# Reading a minibinder's interface with a DUF3551 protein

The target is a DUF3551 domain-containing protein from Hyphomonadaceae, or possibly one domain of it.

Target sequence: MCNHIDLPANAFLTSSSYGPGWDCERGFYQTEASCETVILPANAHLNYSGDGWDCNRPYKQVGEACRMP

The site combines the target's strand residues Phe12, Leu13, Cys24, His45 and Leu46 with its loop residues Thr14, Ser15, Glu25, Arg26, Asn47, Tyr48, Ser49, Asn56 and Arg57. A 92-residue minibinder faces it with helices 1 and 4.

Starting binder: NNSPASRADLRELRSVAKKIAKVARKLAEGPSDKLKAEARALIATARPIADRIGNPEVLSFVTDLEEADPSSGEFLNIAYNFHFLIKKLLAQ

Structure prediction before any mutation:
Amino acid sequence: MCNHIDLPANAFLTSSSYGPGWDCERGFYQTEASCETVILPANAHLNYSGDGWDCNRPYKQVGEACRMP
Amino acid sequence: NNSPASRADLRELRSVAKKIAKVARKLAEGPSDKLKAEARALIATARPIADRIGNPEVLSFVTDLEEADPSSGEFLNIAYNFHFLIKKLLAQ
């Protein structure tokens, strides 16, 4: 039996036997079997992990936006 | 170069890249000559490891880190992307 890895768009193959055999590229987050684009609001940047965003200083998160406090 | 020696160097570089990203995050909170010096020392540590690995993309990131102002948002983005690249290379 062959392990067939269907690589979604915006993903890269991994050699780990744990998980689906792929991870999303930076700037995308995993949903089910796909990599979805992180949508950055104004005054934000990709977070450390690359699967979300953080507000640029001194803006603070209010809902899905970055606003001056 | 995917040799076992190259992967050992990648693991070493991952540790340094993580430290650079942490310093970059702290510098984004406010200027600090001490943290700038720490960032420069970490980048200097990364350079010979990157040279041994010889991967052009890795080398390009080290150059970008050397040239950017450590207090800038540009540096923060470069540092985060650099760490991600090394993790990606190790995951493959």

Every structure and binding outcome here comes from computer prediction, and none is measured. All changes are in the binder. Each mutant is built on and compared with the reference, meaning the best design so far, initially the starting binder.

## 1. Position 77

Asn77, on helix 4, only grazes the target's His45. What does p.Asn77Ser do?

Result: The mutant is predicted to bind worse and is dropped. Ser77 has no lasting contact with the target, so the shorter side chain may give up a small but useful touch.

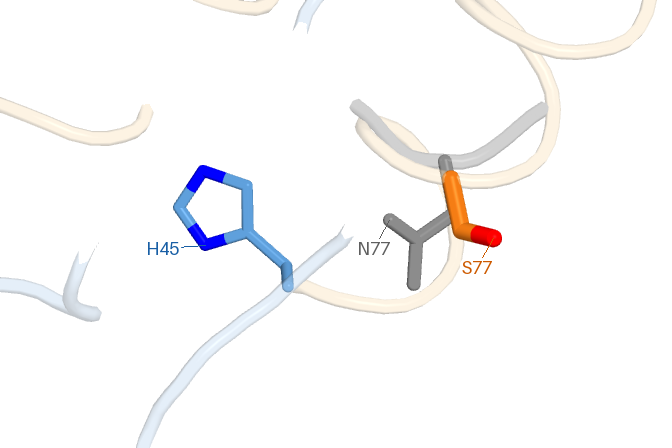
The p.Asn77Ser change near His45, with the old side chain gray, the new one orange and target residues blue. Here and below, any dashes link polar atoms that lie close in one sampled model; the text goes by what most predictions agree on, which may be fewer bonds.

## 2. Position 84

Phe84, on helix 4, rests against the target's Phe12, Glu25 and Arg26. How does p.Phe84Gln fare?

Result: The change is computed to be strongly unfavorable and is discarded. The binder can no longer be placed with confidence. Polar glutamine probably cannot replace a flat ring that covers both an aromatic neighbor and the nonpolar stems of charged side chains.

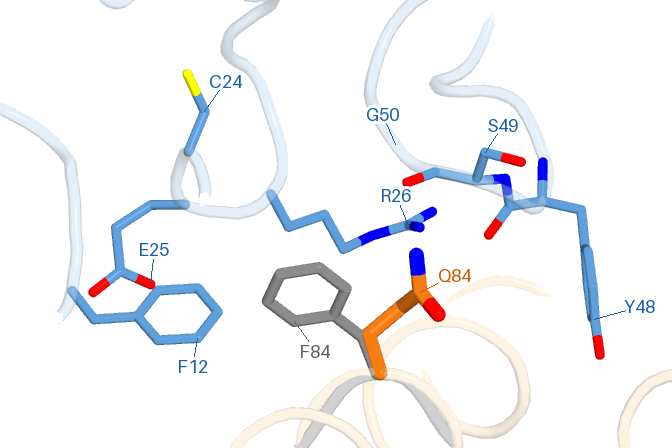
The p.Phe84Gln mutant laid onto the reference's pose, near target residues including Phe12, Glu25 and Arg26.

## 3. Position 91

Ala91, at the end of helix 4, lies against the target's Thr14, and its backbone hydrogen-bonds with the target's Ser15. What follows from p.Ala91Gln?

Result: Binding is predicted to be far worse, and Ala91 stays. No reliable pose emerges. One possibility is that a long side chain fits poorly where the two backbones come so close.

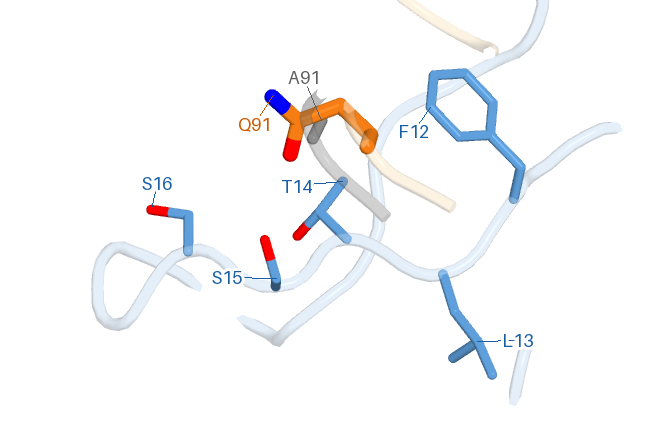
The p.Ala91Gln change beside target residues including Phe12, Thr14 and Ser15.

## 4. Position 61

Phe61, on helix 3, makes no sustained contact with the target. What is the effect of p.Phe61Leu?

Result: This mutant is predicted to bind better and becomes the reference. Leu61 does not engage the target either, so the contacts do not explain the gain. An effect on the binder's own packing is conceivable.

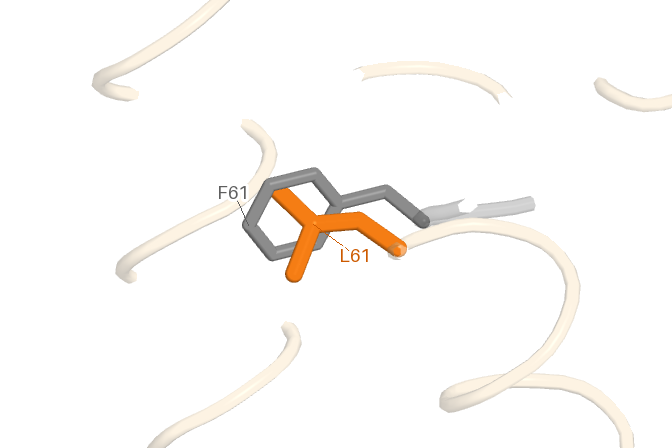
The p.Phe61Leu change, with no target residue close enough to be drawn.

## 5. Position 91

In the reference carrying Leu61, Ala91 still meets the target's Thr14 and Ser15. How does p.Ala91Gln fare in this background?

Result: It is again computed to be strongly unfavorable and is dropped. This time there is a pose, in which Gln91 keeps the Thr14 contact and the backbone bonding to Ser15. No lost contact accounts for the outcome, though the extra bulk may strain the fit.

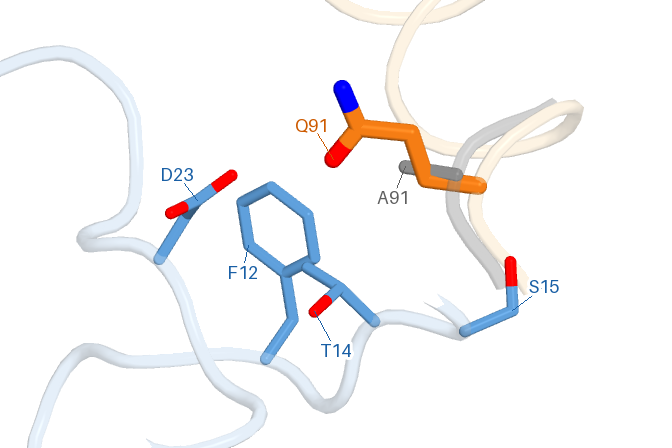
The p.Ala91Gln change with the target's Phe12, Thr14, Ser15 and Asp23.

## 6. Positions 84 and 88

Phe84 covers the target's Phe12, Glu25 and Arg26. One turn along helix 4, Lys88 leans on the same Phe12 and forms a salt bridge with Glu25. What happens with p.Phe84Leu and p.Lys88Arg together?

Result: The double mutant is predicted to bind much worse and is set aside. Its position on the target is uncertain. Keeping hydrophobicity at 84 and positive charge at 88 seems insufficient, but this mutant cannot show which change is responsible.

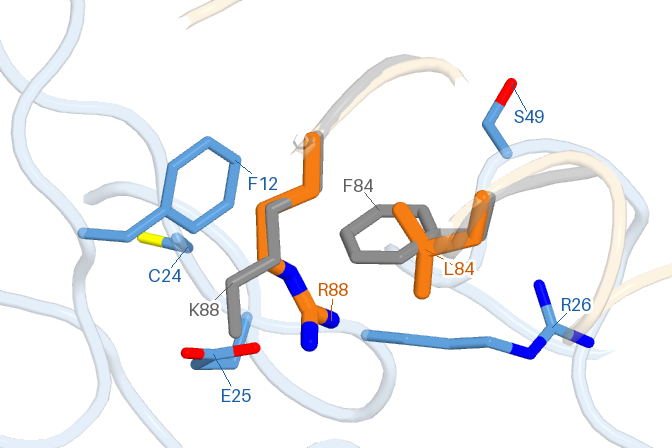
The p.Phe84Leu and p.Lys88Arg mutant laid onto the reference's pose, near target residues including Phe12, Glu25 and Arg26.

## 7. Position 91

Ala91 presents just a methyl group to the target's Thr14, beside the backbone link to Ser15. What does p.Ala91Met do?

Result: Predicted binding is far worse, so the reference stands. Met91 keeps alanine's contacts and also reaches the target's Phe12, while the binder's Tyr80 gains contact with the target's Arg26. Added contact need not help. Since polar glutamine and nonpolar methionine both fare poorly, size is the likelier problem.

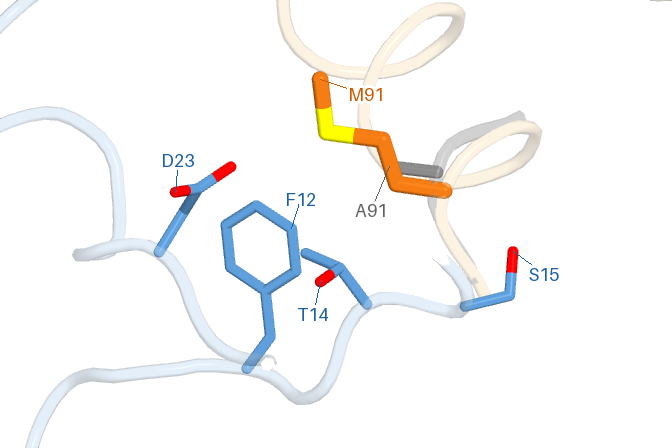
The p.Ala91Met change with the target's Phe12, Thr14, Ser15 and Asp23.

## 8. Position 91

The reference still has Ala91 against the target's Thr14 and Ser15. How does p.Ala91Thr compare?

Result: The change is computed to be unfavorable, though less so than glutamine or methionine, and is not kept. Thr91 preserves the same contacts. It is shorter than those residues, but its branch next to the backbone may still crowd this spot or suit the helix poorly.

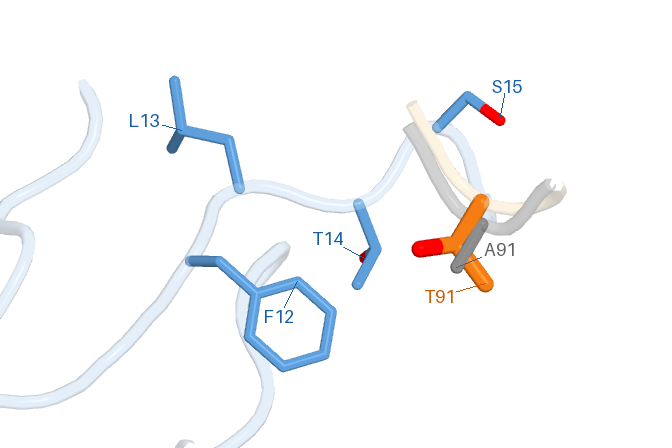
The p.Ala91Thr change with the target's Phe12, Leu13, Thr14 and Ser15.

## 9. Position 88

Lys88 lies along the target's Phe12 and pairs with its Glu25. What does p.Lys88Arg do alone?

Result: The mutant is predicted to bind far worse and is rejected. The prediction settles on no dependable pose. Arginine keeps the charge, so its broad guanidinium group may be the wrong shape for this space. This change alone could account for mutant 6, leaving the effect of Leu84 unknown.

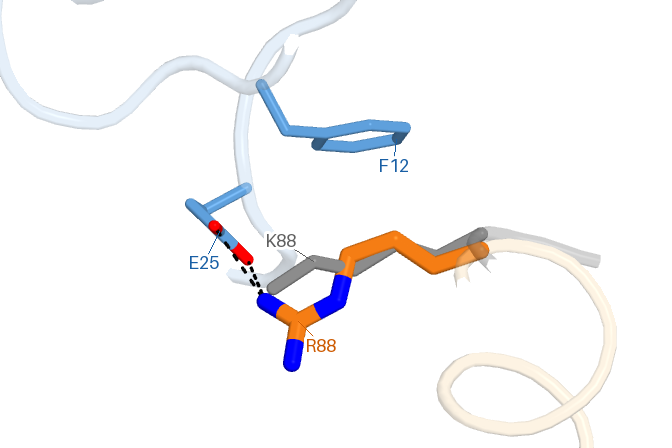
The p.Lys88Arg change beside the target's Phe12 and Glu25.

## 10. Positions 25 and 28

On helix 1, the binder's Arg25 has no persistent target contact, and Ala28 just brushes the target's Arg57. What comes of p.Arg25Gln with p.Ala28Asp?

Result: The pair is computed to be favorable, and both changes enter the reference. Gln25 lightly touches the target's Tyr48, the backbone of Asp28 hydrogen-bonds to Arg57, and the binder's Tyr80 gains contact with the target's Arg26. Removing a positive charge and adding a negative one may suit the approach to Arg57, but neither change can be credited alone.

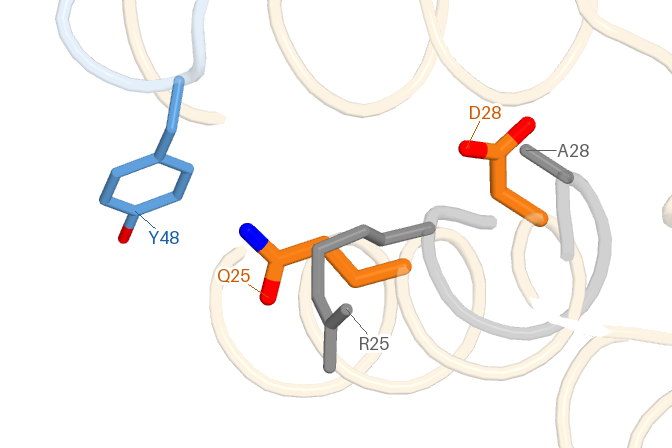
The p.Arg25Gln and p.Ala28Asp changes, with the target's Tyr48.

## 11. Position 21

Ala21, on helix 1, sits against the target's Tyr48. What is the outcome of p.Ala21Met?

Result: Much worse binding is predicted, and Ala21 is retained. Met21 still touches Tyr48, but the binder's His83 loses its hydrogen bond to that tyrosine. The larger side chain probably disturbs the seating of Tyr48 between helices 1 and 4.

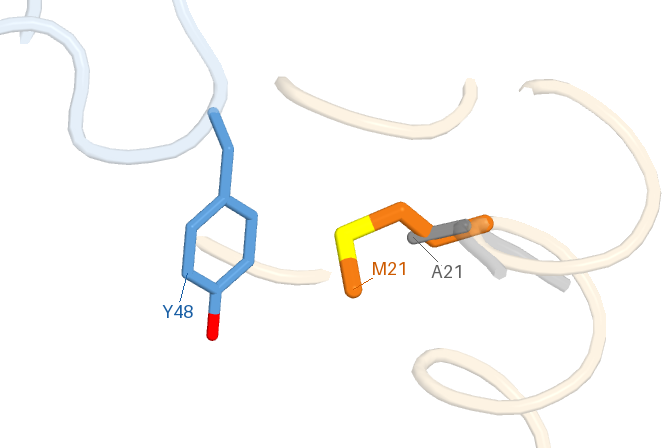
The p.Ala21Met change beside the target's Tyr48.

## 12. Position 91

Ala91 continues to touch the target's Thr14 and bond to Ser15 through its backbone. What about p.Ala91Ser?

Result: Predicted binding is about the same, and the reference keeps alanine. Ser91 makes the same contacts. Serine is the closest to alanine in size of the replacements tried, supporting the inference that smallness matters more here than polarity.

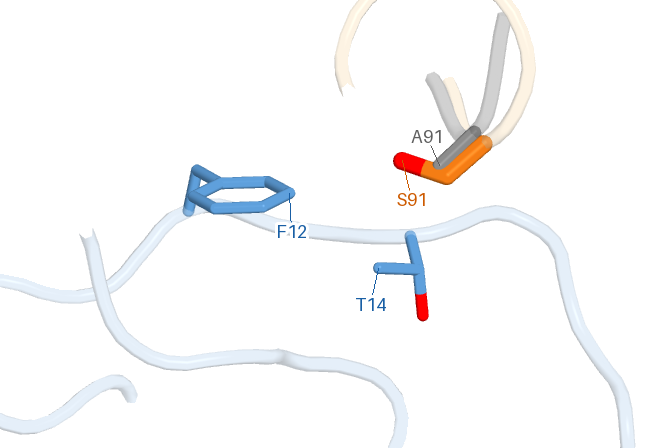
The p.Ala91Ser change with the target's Phe12 and Thr14.

## 13. Position 80

Tyr80, on helix 4, spreads across the target's Arg26, Asn47 and Tyr48. How does p.Tyr80Met fare?

Result: This change is computed to be highly unfavorable and is discarded. Met80 holds on to Tyr48 but loses Arg26 and Asn47. A narrow, flexible chain apparently cannot cover the same surface as a broad ring.

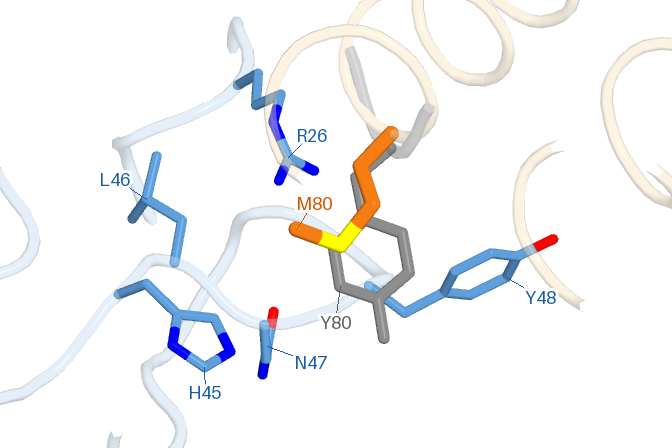
The p.Tyr80Met change among target residues including Arg26, Asn47 and Tyr48.

## 14. Position 81

Asn81, on helix 4, hydrogen-bonds to the target's Arg26. What does p.Asn81Asp do?

Result: The computed effect is roughly neutral, so Asn81 stays. Asp81 turns the hydrogen bond into a salt bridge. The added attraction may be offset by the cost of stripping water from a charged group.

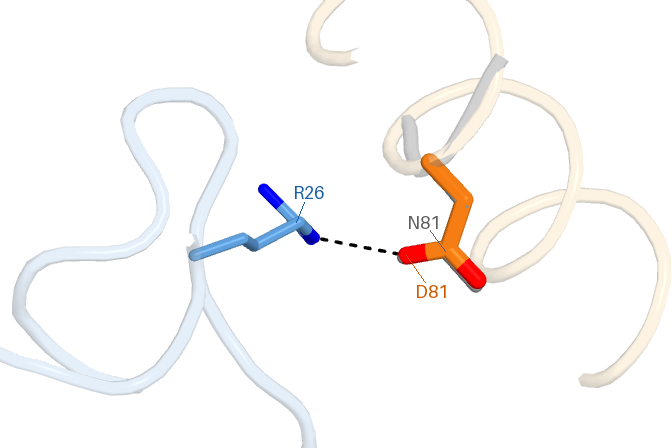
The p.Asn81Asp change beside the target's Arg26.

## 15. Positions 31 and 88

Pro31, in a binder loop, has no regular target contact, whereas Lys88 meets the target's Phe12 and Glu25. What follows from p.Pro31Asp with p.Lys88Phe?

Result: The mutant is predicted to bind far worse, and neither change is kept. No trustworthy arrangement of the complex is found. Phenylalanine cannot form a salt bridge with Glu25 and, like arginine, has a bulkier end than lysine. That is a plausible cause, although losing the loop's proline may also contribute.

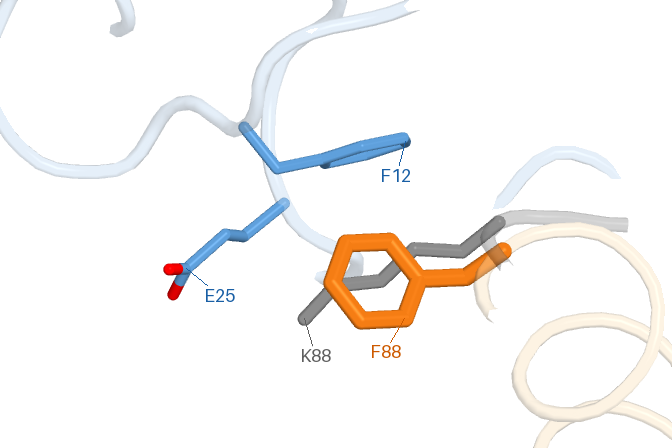
The p.Lys88Phe change beside the target's Phe12 and Glu25.

## 16. Positions 18 and 28

On helix 1, Lys18 skims the target's Tyr48, and Asp28 bonds through its backbone to the target's Arg57. How do p.Lys18Asp and p.Asp28Gly fare together?

Result: Binding is predicted to be essentially unchanged, and the reference stands. Asp18 gains a hydrogen bond to Tyr48, and Gly28 keeps the backbone bond to Arg57. That bond evidently needs no aspartate side chain, though the two changes could have offsetting effects.

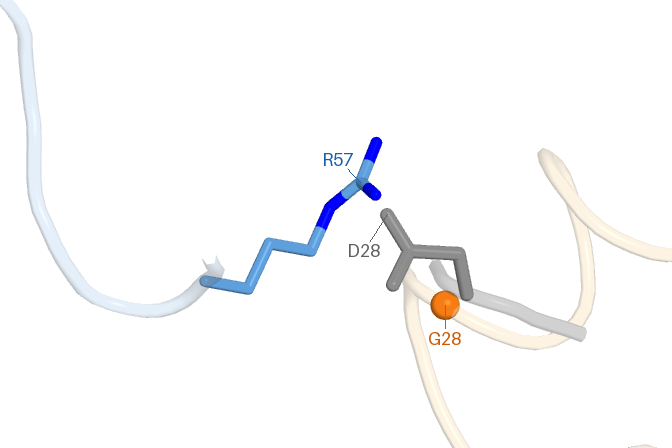
The p.Asp28Gly change near the target's Arg57.

## 17. Position 80

The ring of Tyr80 contacts the target's Arg26, Asn47 and Tyr48. What is the effect of p.Tyr80Arg?

Result: The mutant is predicted to bind much worse and is dropped. Arg80 touches Tyr48 and hydrogen-bonds to the backbone of the target's Leu46, but gives up Arg26 and Asn47. Methionine loses the same contacts, which points to the ring's coverage as the missing feature.

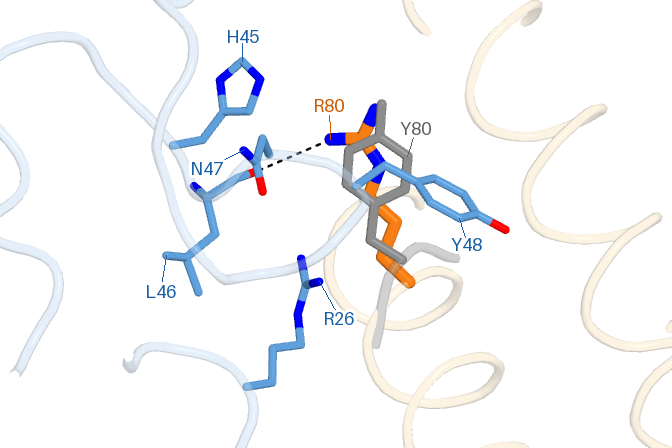
The p.Tyr80Arg change among target residues including Arg26, Leu46, Asn47 and Tyr48.

## 18. Position 76

Leu76, on helix 4, nestles against the target's His45. What does p.Leu76Phe do?

Result: The computed effect is strongly unfavorable, and Leu76 remains. Phe76 still meets His45, and the binder's Glu29 now rests against the target's Arg57, but the binder's Tyr80 loses the target's Arg26. The larger, rigid ring may shift how the binder sits.

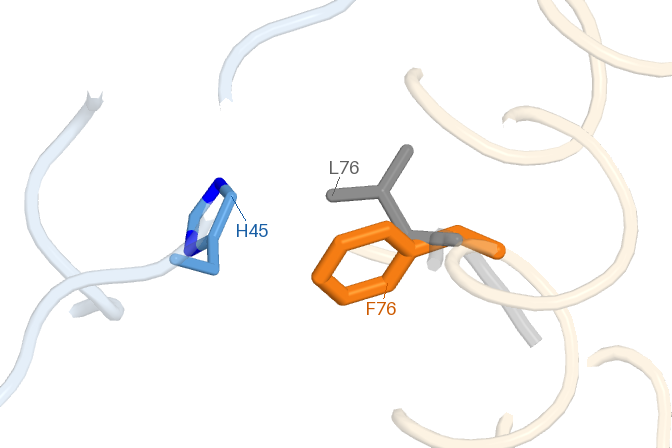
The p.Leu76Phe change beside the target's His45.

## 19. Position 73

Gly73, on helix 4, has no side chain and no stable target contact. How does p.Gly73Leu fare?

Result: The mutant is predicted to bind better and becomes the reference. Leu73 joins Leu76 against the target's His45. It probably fills unused space, and leucine's greater tendency to form helices may also help.

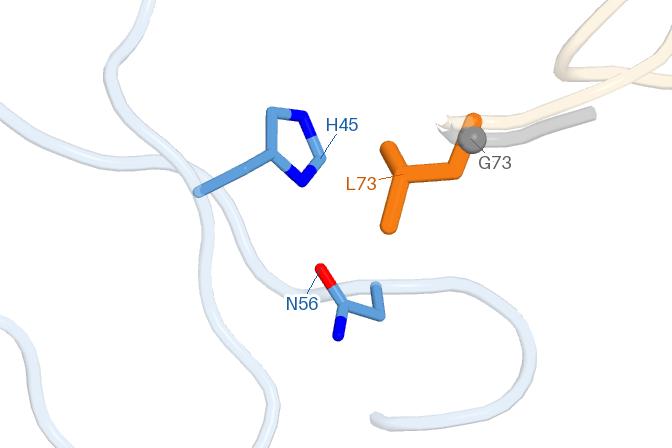
The p.Gly73Leu change with the target's His45 and Asn56.

## What this target wants from a binder

The best design carries p.Phe61Leu, p.Arg25Gln, p.Ala28Asp and p.Gly73Leu. It is predicted to bind far better than the starting binder, with a confidently modelled interface.

Final binder: NNSPASRADLRELRSVAKKIAKVAQKLDEGPSDKLKAEARALIATARPIADRIGNPEVLSLVTDLEEADPSSLEFLNIAYNFHFLIKKLLAQ

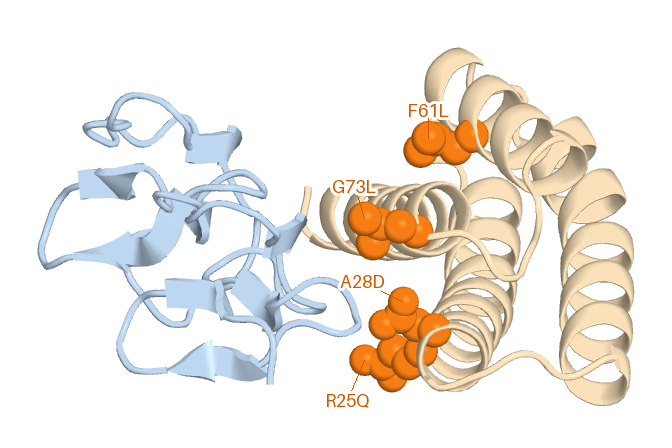
The whole final complex, with the target pale blue, the binder pale orange and side chains that differ from the start as orange spheres.

Helix 4 carries most of the interface. The predictions favor aromatic rings at its center: Tyr80 across the target's Arg26, Asn47 and Tyr48, and Phe84 across the target's Phe12, Glu25 and Arg26. They favor lysine at 88, against the target's Phe12 and Glu25, and leucines at 73 and 76, against its His45. Asparagine is preferred to serine at 77, while asparagine and aspartate at 81 serve about equally as partners for the target's Arg26.

Small side chains are favored at close approaches. Alanine or serine suits position 91, where the backbone bonds to the target's Ser15. Alanine at 21 appears to leave room for the target's Tyr48 to bond with the binder's His83. On helix 1, the backbones of residues 28 and 29 bond to the target's Arg57, and Gln25 with Asp28 is favored as a pair. Away from the interface, leucine is preferred to phenylalanine at 61.

The predictions argue against added bulk at 21, 76 and 91, against the nonaromatic replacements tried singly at 80 and 84, and against even the charge-preserving arginine at 88. They favor keeping these close fits and adding contact where there seems to be room, as at 73.